# Editing an antibody against a bacterial Mrr-like domain protein

The target is a bacterial protein containing a restriction system Mrr-like N-terminal domain: MSKPDQIEVENVNHPDRRHNVDATKYQAVRKTLLEILPAKSPGLTQKQVQEQIKAKLPDELFPGGAKSGWWAKTVQLDLEAKSIIVRERTTPLRWYRS

The starting binder is an antibody Fv: VH: QVQLVQSGAEVKKPGSSVKVSCKASGGTLSSLSISWVRQAPGQGLEWMGWISFTYGKTNYAQKFQGRVIITADESSNTAYMELNSLKSEDTAVYYCAKEGEYNPGKYDSGPDNALAIWGQGTMVTVSS VL: DIVLTQTPLSLPVSLGDQASISCRSSQSIDEDDDDRSIHWYLQKPGQSPKLLIYKISNRASGVPDRFSGSGSGTDFTLKISRVEAEDLGVYFCSQNLEKARFTFGAGTKLELK

The two are predicted to dock like this:
């Protein structure tokens, strides 16, 4: 049996940790996140990210939007650790592309 | 499952130093970090500081800045907390604690920002 | 600095009672914050603290469903639907902060009348 490809992700909240996720799903979510996030402040809230991600992810990879919320957050934390997206400490919190 | 085992009780004189060890075992320990929390007799919990094993990064509570040194030995998965210039007010049980695991595959990512695993505690008594 | 104010400091109960413990934070917690949150610990006599509730409302592994957590903004609550003898001890709320920092409330002692 072949094993699915994996990619190691970071977490901006835990710079001492890494874990592996499915690379195909990661790349689909990364692409979608970079499409929806503004290039400048003000960014999107978590709710707006979750809604837009669920609506836009390919159904063959995320049937019925299953686990799209977990994937959105997982990829957000990775991209923020890599300084590709930025968190605004507003109320509510917001994210945009750096 | 990760377990934390601490060194034994100590009796110290004022002005001296104490170094308490905390050894982690079990589970996956490649990304280990440890917090230190103390509890004076009959009192509440007081966070002292934290260390990341891989990166050696530390953060200390302002109250202990300058008196506490937290170190780690990644090869033995052991953290150390050294408290200098001891006073009678430093008499307490000293705990090490670890944040919980990130739980992929659940909406709830787990207790990754809470102190999920605690050592048994080390009583340090400072008396003249 | 963030201050957590627990009330009451002592909560006398009879077995089978419902118990409610309040924790108020000096700073509002955003519900979408993926790091900062409120957690609850139980310390039984002579034991280390144990994680009870994390991220406001999630029970840690092995915690009975008679324990529930709730709250938003600055006001958070731990409830025990029917107190059992094994629930006696001191309850601490805690808030984590960025850079792996923590603060604790003063504690609430749950004890028999």
């Amino acid at each position: 049996m072949s094993k699915p490809d994996q990619i190691e992700v970071e977490n901006v909240n835990h710079p001492d940790r890494r874990h592996n996720v499915d690379a195909t799903k990661y790349q689909a979510v990364r692409k979608t996140l970079l499409e929806i996030l503004p290039a400048k402040s003000p960014g999107l809230t978590q709710k707006q990210v979750q809604e837009q991600i669920k609506a836009k992810l390919p159904d063959e990879l995320f049937p019925g939007g299953a686990k799209s919320g977990w994937w959105a957050k997982t990829v957000q934390l990775d991209l923020e650790a890599k300084s590709i997206i930025v968190r605004e400490r507003t109320t509510p919190l917001r994210w945009y592309r750096s | 499952q990760v377990q934390l085992v601490q060194s034994g009780a100590e009796v110290k004189k004022p002005g001296s130093s104490v170094k308490v060890s905390c050894k982690a075992s079990g589970g996956t320990l490649s990304s280990l970090s440890i917090s230190w929390v103390r509890q004076a007799p009959g009192q509440g919990l007081e966070w002292m500081g934290w260390i990341s094993f891989t990166y050696g990064k530390t953060n200390y509570a302002q109250k202990f800045q300058g008196r506490v040194i937290i170190t780690a030995d990644e090869s033995s998965n052991t953290a150390y907390m050294e408290l200098n210039s001891l006073k009678s007010e430093d008499t307490a049980v000293y705990y090490c604690a670890k944040e919980g695991e990130y739980n992929p595959g659940k909406y709830d990512s787990g207790p990754d920002n809470a102190l999920a695993i605690w050592g048994q505690g080390t009583m340090v008594t400072v008396s003249s | 600095d963030i201050v957590l104010t627990q009330t009451p400091l002592s909560l006398p109960v009879s077995l089978g009672d419902q118990a409610s413990i309040s924790c108020r934070s000096s700073q509002s917690i955003d519900e979408d914050d993926d790091d900062r949150s409120i957690h609850w610990y139980l310390q039984k006599p002579g034991q280390s603290p144990k994680l009870l509730i994390y991220k406001i409302s999630n029970r840690a592994s092995g915690v009975p469903d008679r324990f529930s957590g709730s709250g938003s903004g600055t006001d958070f609550t731990l409830k025990i639907s029917r107190v059992e003898a094994e629930d006696l001890g001191v309850y601490f709320c805690s808030q984590n902060l960025e850079k792996a920092r923590f603060t604790f409330g003063a504690g609430t002692k749950l004890e028999l009348k």

Binder residues are marked HC (heavy chain) or LC (light chain), and unmarked residues belong to the target. Numbering is sequential along each chain.

The site includes a target loop running through Asn13, His14, Pro15, Asp16, Arg17 and Arg18, a helix bearing Trp70 and Lys73, and the stretch from Arg87 to Leu93. All structures and binding outcomes here are computed, not measured. Each variant is compared with the parent sequence, meaning the best design so far.

## 1. HC Glu99 and HC Asp108

Briefly, what do lysine in place of HC Glu99 and glycine in place of HC Asp108 do to binding?

Prediction: They improve it greatly.

HC Glu99 forms a salt bridge with Arg17. Lysine instead pairs with Asp16 and hydrogen bonds to His14, while lying against the like-charged Arg17. HC Ser33, HC Trp50 and HC Ser52 also gain contacts on this loop. HC position 108 has no steady contact either way, but this variant cannot divide the credit. Both edits enter the parent sequence.

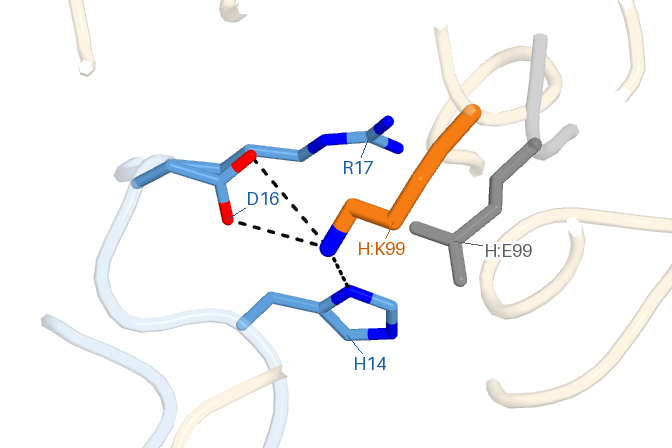
Lysine in place of HC Glu99 near His14, Asp16 and Arg17, with the old side chain gray, the new one orange and target residues blue. Only one of the repeated predictions is pictured each time, with dashes for its possible hydrogen bonds; the text counts only contacts that most of the models share.

## 2. HC Ser52

True or false: isoleucine in place of HC Ser52 costs some binding.

Prediction: False; binding is about the same.

Serine touches Asp16 and hydrogen bonds to its backbone. Isoleucine gives up that bond but rests against both Pro15 and Asp16, perhaps an even trade. The parent sequence stays.

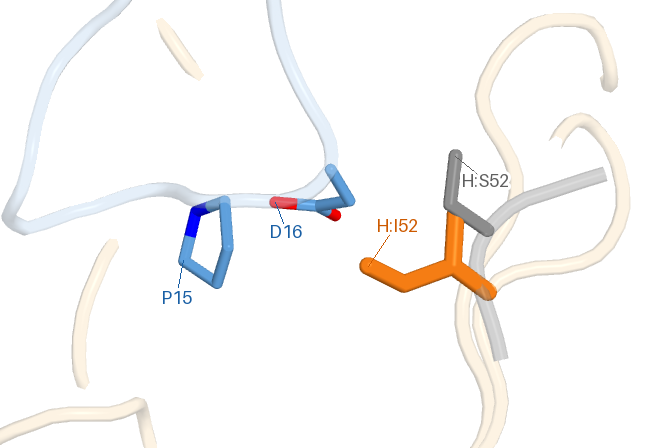
Isoleucine in place of HC Ser52, with Pro15 and Asp16.

## 3. HC Ser31 and HC Tyr102

Do tyrosine in place of HC Ser31 and serine in place of HC Tyr102 compromise binding relative to the parent sequence?

Prediction: Yes, they compromise it.

HC Tyr102 hydrogen bonds to Asn11 and His19 and lies against His14 and Arg17, whereas serine only grazes Arg17. At HC position 31, a faint contact with Asp16 becomes packing against Arg17. The missing ring is a plausible cause, though the edits are not separated. Neither is kept.

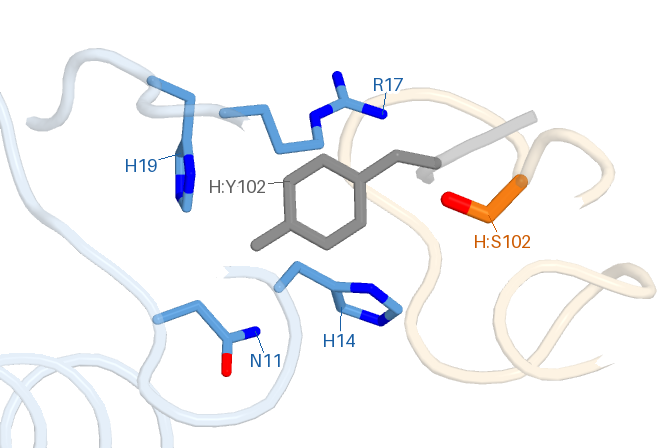
Serine in place of HC Tyr102, with Asn11, His14, Arg17 and His19.

## 4. HC Phe53

Is the variant with leucine in place of HC Phe53 better, worse or tied?

Prediction: Better.

Neither side chain steadily touches the target, and LC Asp35 loses a salt bridge with Arg89, so the contacts do not explain the gain. Leucine joins the parent sequence.

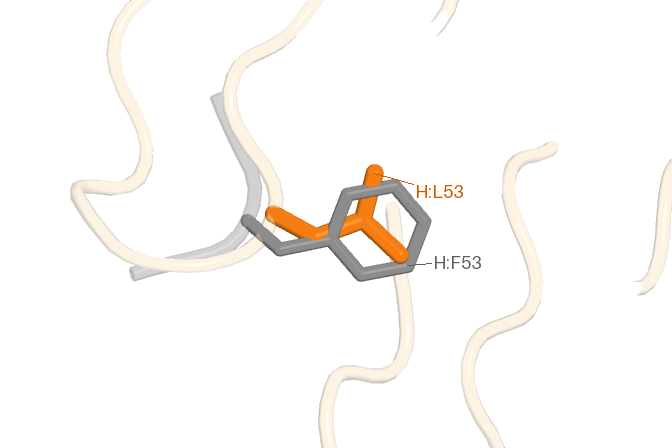
Leucine in place of HC Phe53, with no target residue close enough to draw.

## 5. HC Leu32

A basic question: what does isoleucine in place of HC Leu32 do to affinity?

Prediction: It leaves it about where it was.

These similar hydrophobic side chains in CDR-H1 both lack steady target contact, which fits the neutral result. Leucine stays.

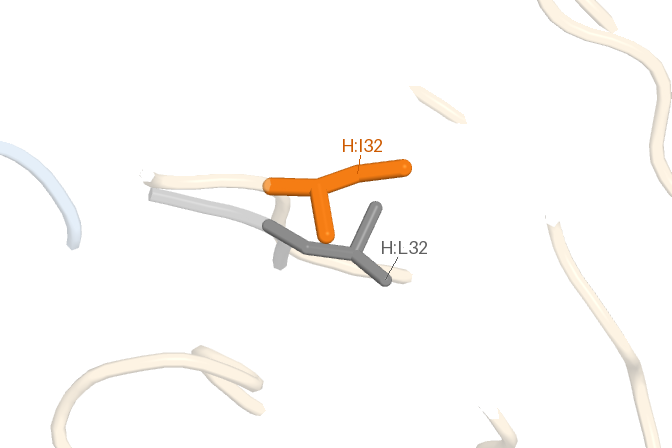
Isoleucine in place of HC Leu32, with no target residue close enough to draw.

## 6. HC Tyr55

Briefly, how does arginine in place of HC Tyr55 affect binding?

Prediction: It has little effect.

Tyrosine covers Asp16, Arg17 and Arg18. Arginine reaches only the like-charged Arg18, and HC Lys99 loses its salt bridge with Asp16. HC Tyr102 gains packing on Asn11, but the contacts do not clearly explain the tie. The edit is dropped.

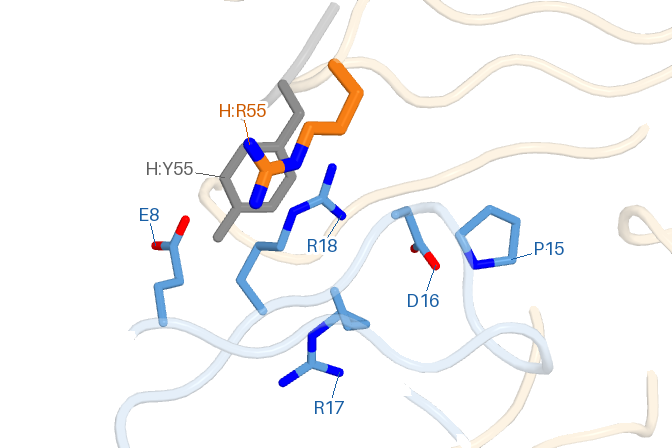
Arginine in place of HC Tyr55, with Glu8, Pro15, Asp16, Arg17 and Arg18.

## 7. HC Lys99

True or false: glutamine in place of HC Lys99 costs some binding.

Prediction: True, and the loss is large.

Glutamine makes no steady contact, giving up the salt bridge to Asp16, the hydrogen bond to His14 and the packing against Arg17. This isolates lysine's value and suggests that a long, positive side chain suits the spot despite the nearby Arg17. Lysine stays.

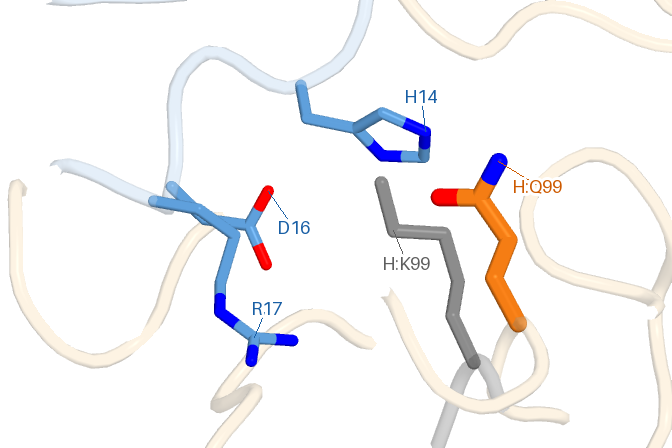
Glutamine in place of HC Lys99, with His14, Asp16 and Arg17.

## 8. LC Asp33

Does leucine in place of LC Asp33 compromise binding?

Prediction: Yes, severely.

Aspartate pairs with Arg89 and touches Leu93. Leucine lies against Gln46 and Trp95 instead, while LC Asp34 loses its packing on Lys73. New heavy chain salt bridges to Glu10 and Arg17 do not make up the difference. This basic patch appears to need an acidic partner, and aspartate stays.

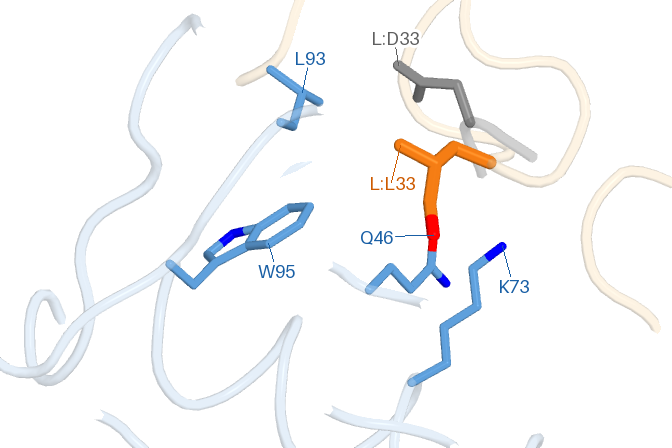
Leucine in place of LC Asp33, with Gln46, Lys73, Leu93 and Trp95, and the old binder laid onto the new pose.

## 9. HC Tyr102 and LC Arg36

Is the variant with arginine in place of HC Tyr102 and threonine in place of LC Arg36 better, worse or tied?

Prediction: Much worse.

The tyrosine's hydrogen bonds and packing give way to a positive charge near Arg17. In CDR-L1, threonine touches Asn13, whereas the old arginine rests against Arg89. The pose shifts, and HC Pro104 loses His19 and Trp70. Neither edit can be blamed alone, and neither is kept.

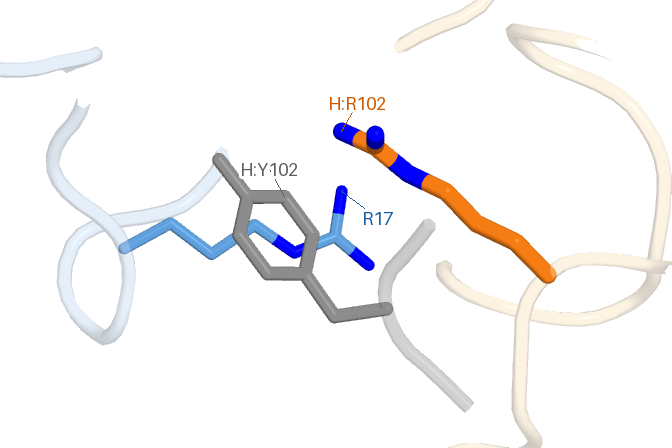
Arginine in place of HC Tyr102, with Arg17, and the old binder laid onto the new pose.

## 10. LC Ala100

What does methionine in place of LC Ala100 do to affinity?

Prediction: It raises it.

Alanine in CDR-L3 touches only Pro15. Methionine reaches Asp16 too, although HC Trp50 loses its contact there. The longer, flexible side chain probably fits this turn of the target loop more closely. Methionine enters the parent sequence.

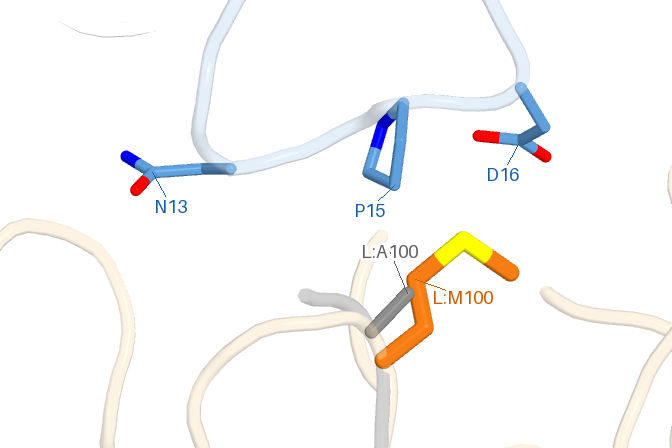
Methionine in place of LC Ala100, with Asn13, Pro15 and Asp16.

## 11. LC Asp35

Briefly, what does valine in place of LC Asp35 mean for binding?

Prediction: It impairs it.

Aspartate rests against Asn13, while valine has no steady contact. The neighbours suffer too: LC Asp33 loses its salt bridge with Arg89, and LC Asp34 its bridge with Arg87. LC Asp35 may help hold this acidic loop in position, and it stays.

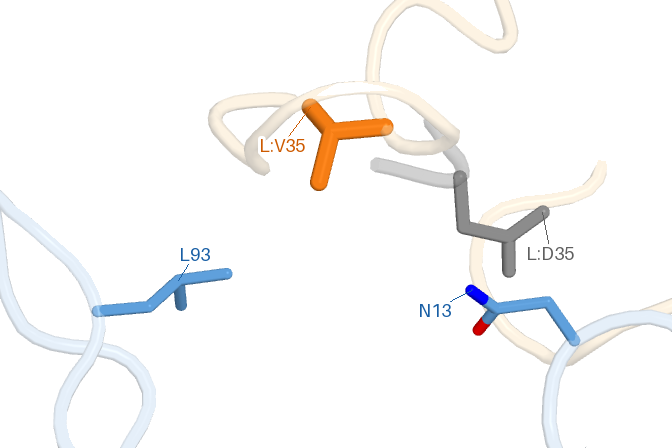
Valine in place of LC Asp35, with Asn13 and Leu93.

## 12. HC Ser52 and HC Lys106

True or false: asparagine in place of HC Ser52, together with tyrosine in place of HC Lys106, costs some binding.

Prediction: True; much of it is lost.

Asparagine touches Asp16 as serine does, and tyrosine gives up only a glancing contact with Trp70. Elsewhere, HC Tyr55 loses Asp16 and Arg18, and HC Tyr107 loses His19. The damage may be indirect and cannot be assigned to either edit. Both are dropped.

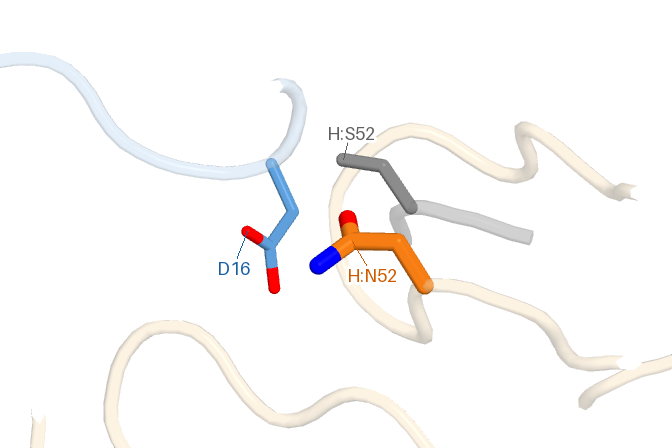
Asparagine in place of HC Ser52, with Asp16.

## 13. HC Tyr102

Does glutamate in place of HC Tyr102 compromise binding?

Prediction: Yes, by a wide margin.

An acid might seem a natural partner for Arg17, yet glutamate makes no steady contact. The tyrosine's hydrogen bond to Asn11 and its packing on Asn11, His14 and Arg17 disappear, and HC Pro104 again loses His19 and Trp70. With the serine and arginine variants, this suggests that the ring and its hydroxyl help seat CDR-H3. Tyrosine stays.

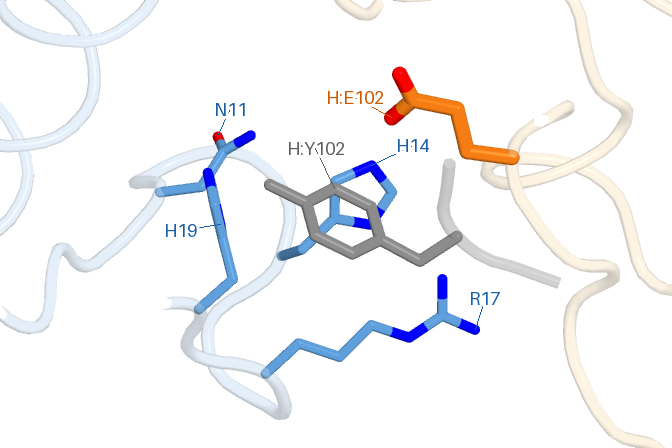
Glutamate in place of HC Tyr102, with Asn11, His14, Arg17 and His19.

## 14. LC Met100

Is the variant with histidine in place of LC Met100 better, worse or tied?

Prediction: Worse.

Histidine keeps Pro15 but, like the earlier alanine, misses Asp16. HC Lys99 also loses its bonds to His14 and Asp16. A rigid, polar ring seems to fit less well than a flexible, nonpolar chain, so methionine stays.

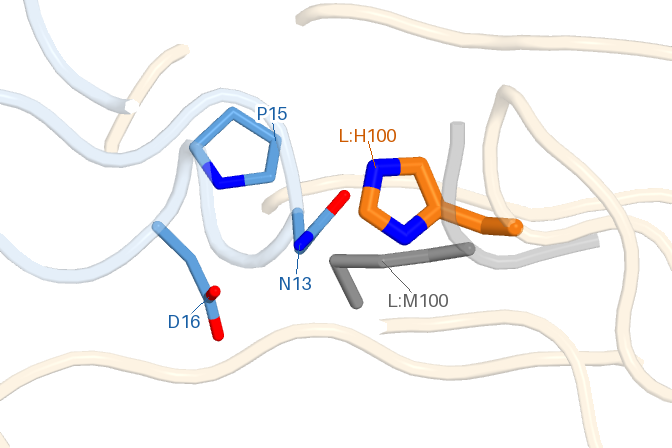
Histidine in place of LC Met100, with Asn13, Pro15 and Asp16.

## 15. HC Ser31

What does aspartate in place of HC Ser31 do to affinity?

Prediction: It leaves it roughly unchanged.

Serine touches Arg17 and hydrogen bonds to it. Aspartate keeps the contact and bonds through its own backbone, but forms no salt bridge, so the added charge apparently goes unused. Serine stays.

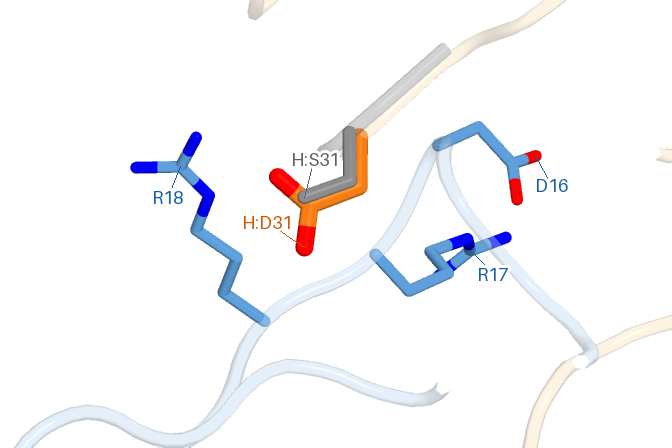
Aspartate in place of HC Ser31, with Asp16, Arg17 and Arg18.

## 16. HC Tyr107

Briefly, how does arginine in place of HC Tyr107 affect binding?

Prediction: It impairs it.

Tyrosine lies against His19, Trp70, Lys73, Thr74 and Leu77, and hydrogen bonds to Thr74. Arginine keeps that bond and adds one to the Trp70 backbone, but its packing shrinks to Trp70 and Lys73. Broad aromatic coverage probably matters more on this helix than an extra hydrogen bond. Tyrosine stays.

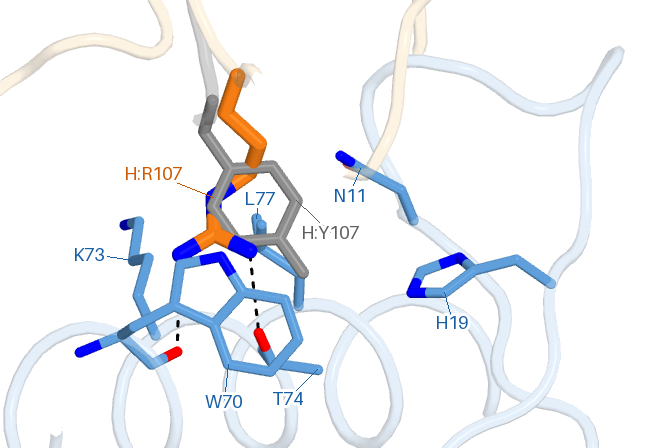
Arginine in place of HC Tyr107, with Asn11, His19, Trp70, Lys73, Thr74 and Leu77.

## 17. HC Ser30

True or false: aspartate in place of HC Ser30 costs some binding.

Prediction: False; binding holds about level.

Serine only brushes Arg17 and aspartate has no steady contact, so little seems to be at stake. The edit is not kept.

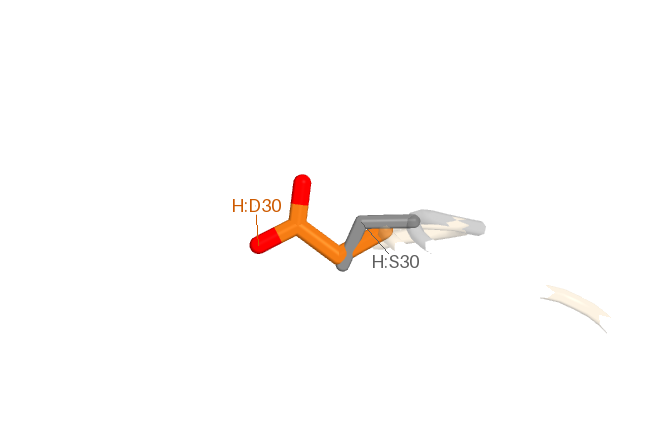
Aspartate in place of HC Ser30, with no target residue close enough to draw.

## What this target wants

The best design is variant 10, which has a confidently modelled interface and is predicted to bind far better than the start. It carries lysine in place of HC Glu99, glycine in place of HC Asp108, leucine in place of HC Phe53 and methionine in place of LC Ala100.

Its sequence is: VH: QVQLVQSGAEVKKPGSSVKVSCKASGGTLSSLSISWVRQAPGQGLEWMGWISLTYGKTNYAQKFQGRVIITADESSNTAYMELNSLKSEDTAVYYCAKKGEYNPGKYGSGPDNALAIWGQGTMVTVSS VL: DIVLTQTPLSLPVSLGDQASISCRSSQSIDEDDDDRSIHWYLQKPGQSPKLLIYKISNRASGVPDRFSGSGSGTDFTLKISRVEAEDLGVYFCSQNLEKMRFTFGAGTKLELK

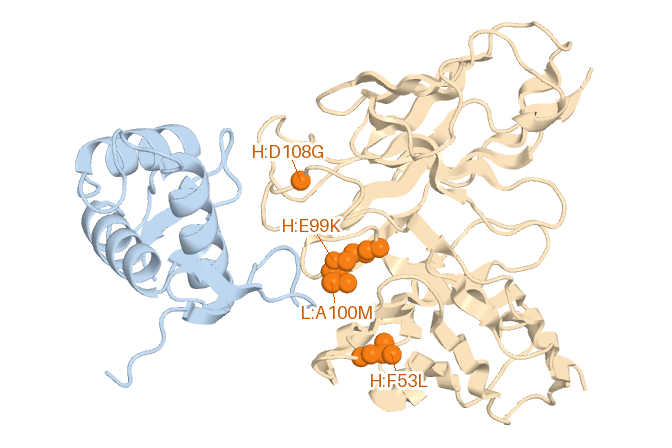
The final complex, with the target pale blue, the binder pale orange and side chains that differ from the start as orange spheres.

Around the target loop from His14 to Arg17, the predictions favor lysine at HC 99 to engage His14 and Asp16, and a flexible, nonpolar methionine at LC 100 to cover Pro15 and Asp16. They favor tyrosines at HC 102, against Asn11, His14 and Arg17, and at HC 107, along the helix from Trp70 to Leu77.

Opposite the target's basic Lys73, Arg87 and Arg89, they favor an acidic CDR-L1. LC Asp33 and the unedited LC Asp34 supply the salt bridges, with LC Asp35 apparently supporting them. Leucine is preferred at HC 53 for reasons the contacts leave open, while HC 30, 31, 32, 52 and 55 each tolerate the single edit tried there.

The predictions argue against neutralizing HC Lys99, putting histidine at LC 100, trading either key tyrosine for a charged side chain, or replacing LC Asp33 or LC Asp35 with a hydrophobic one.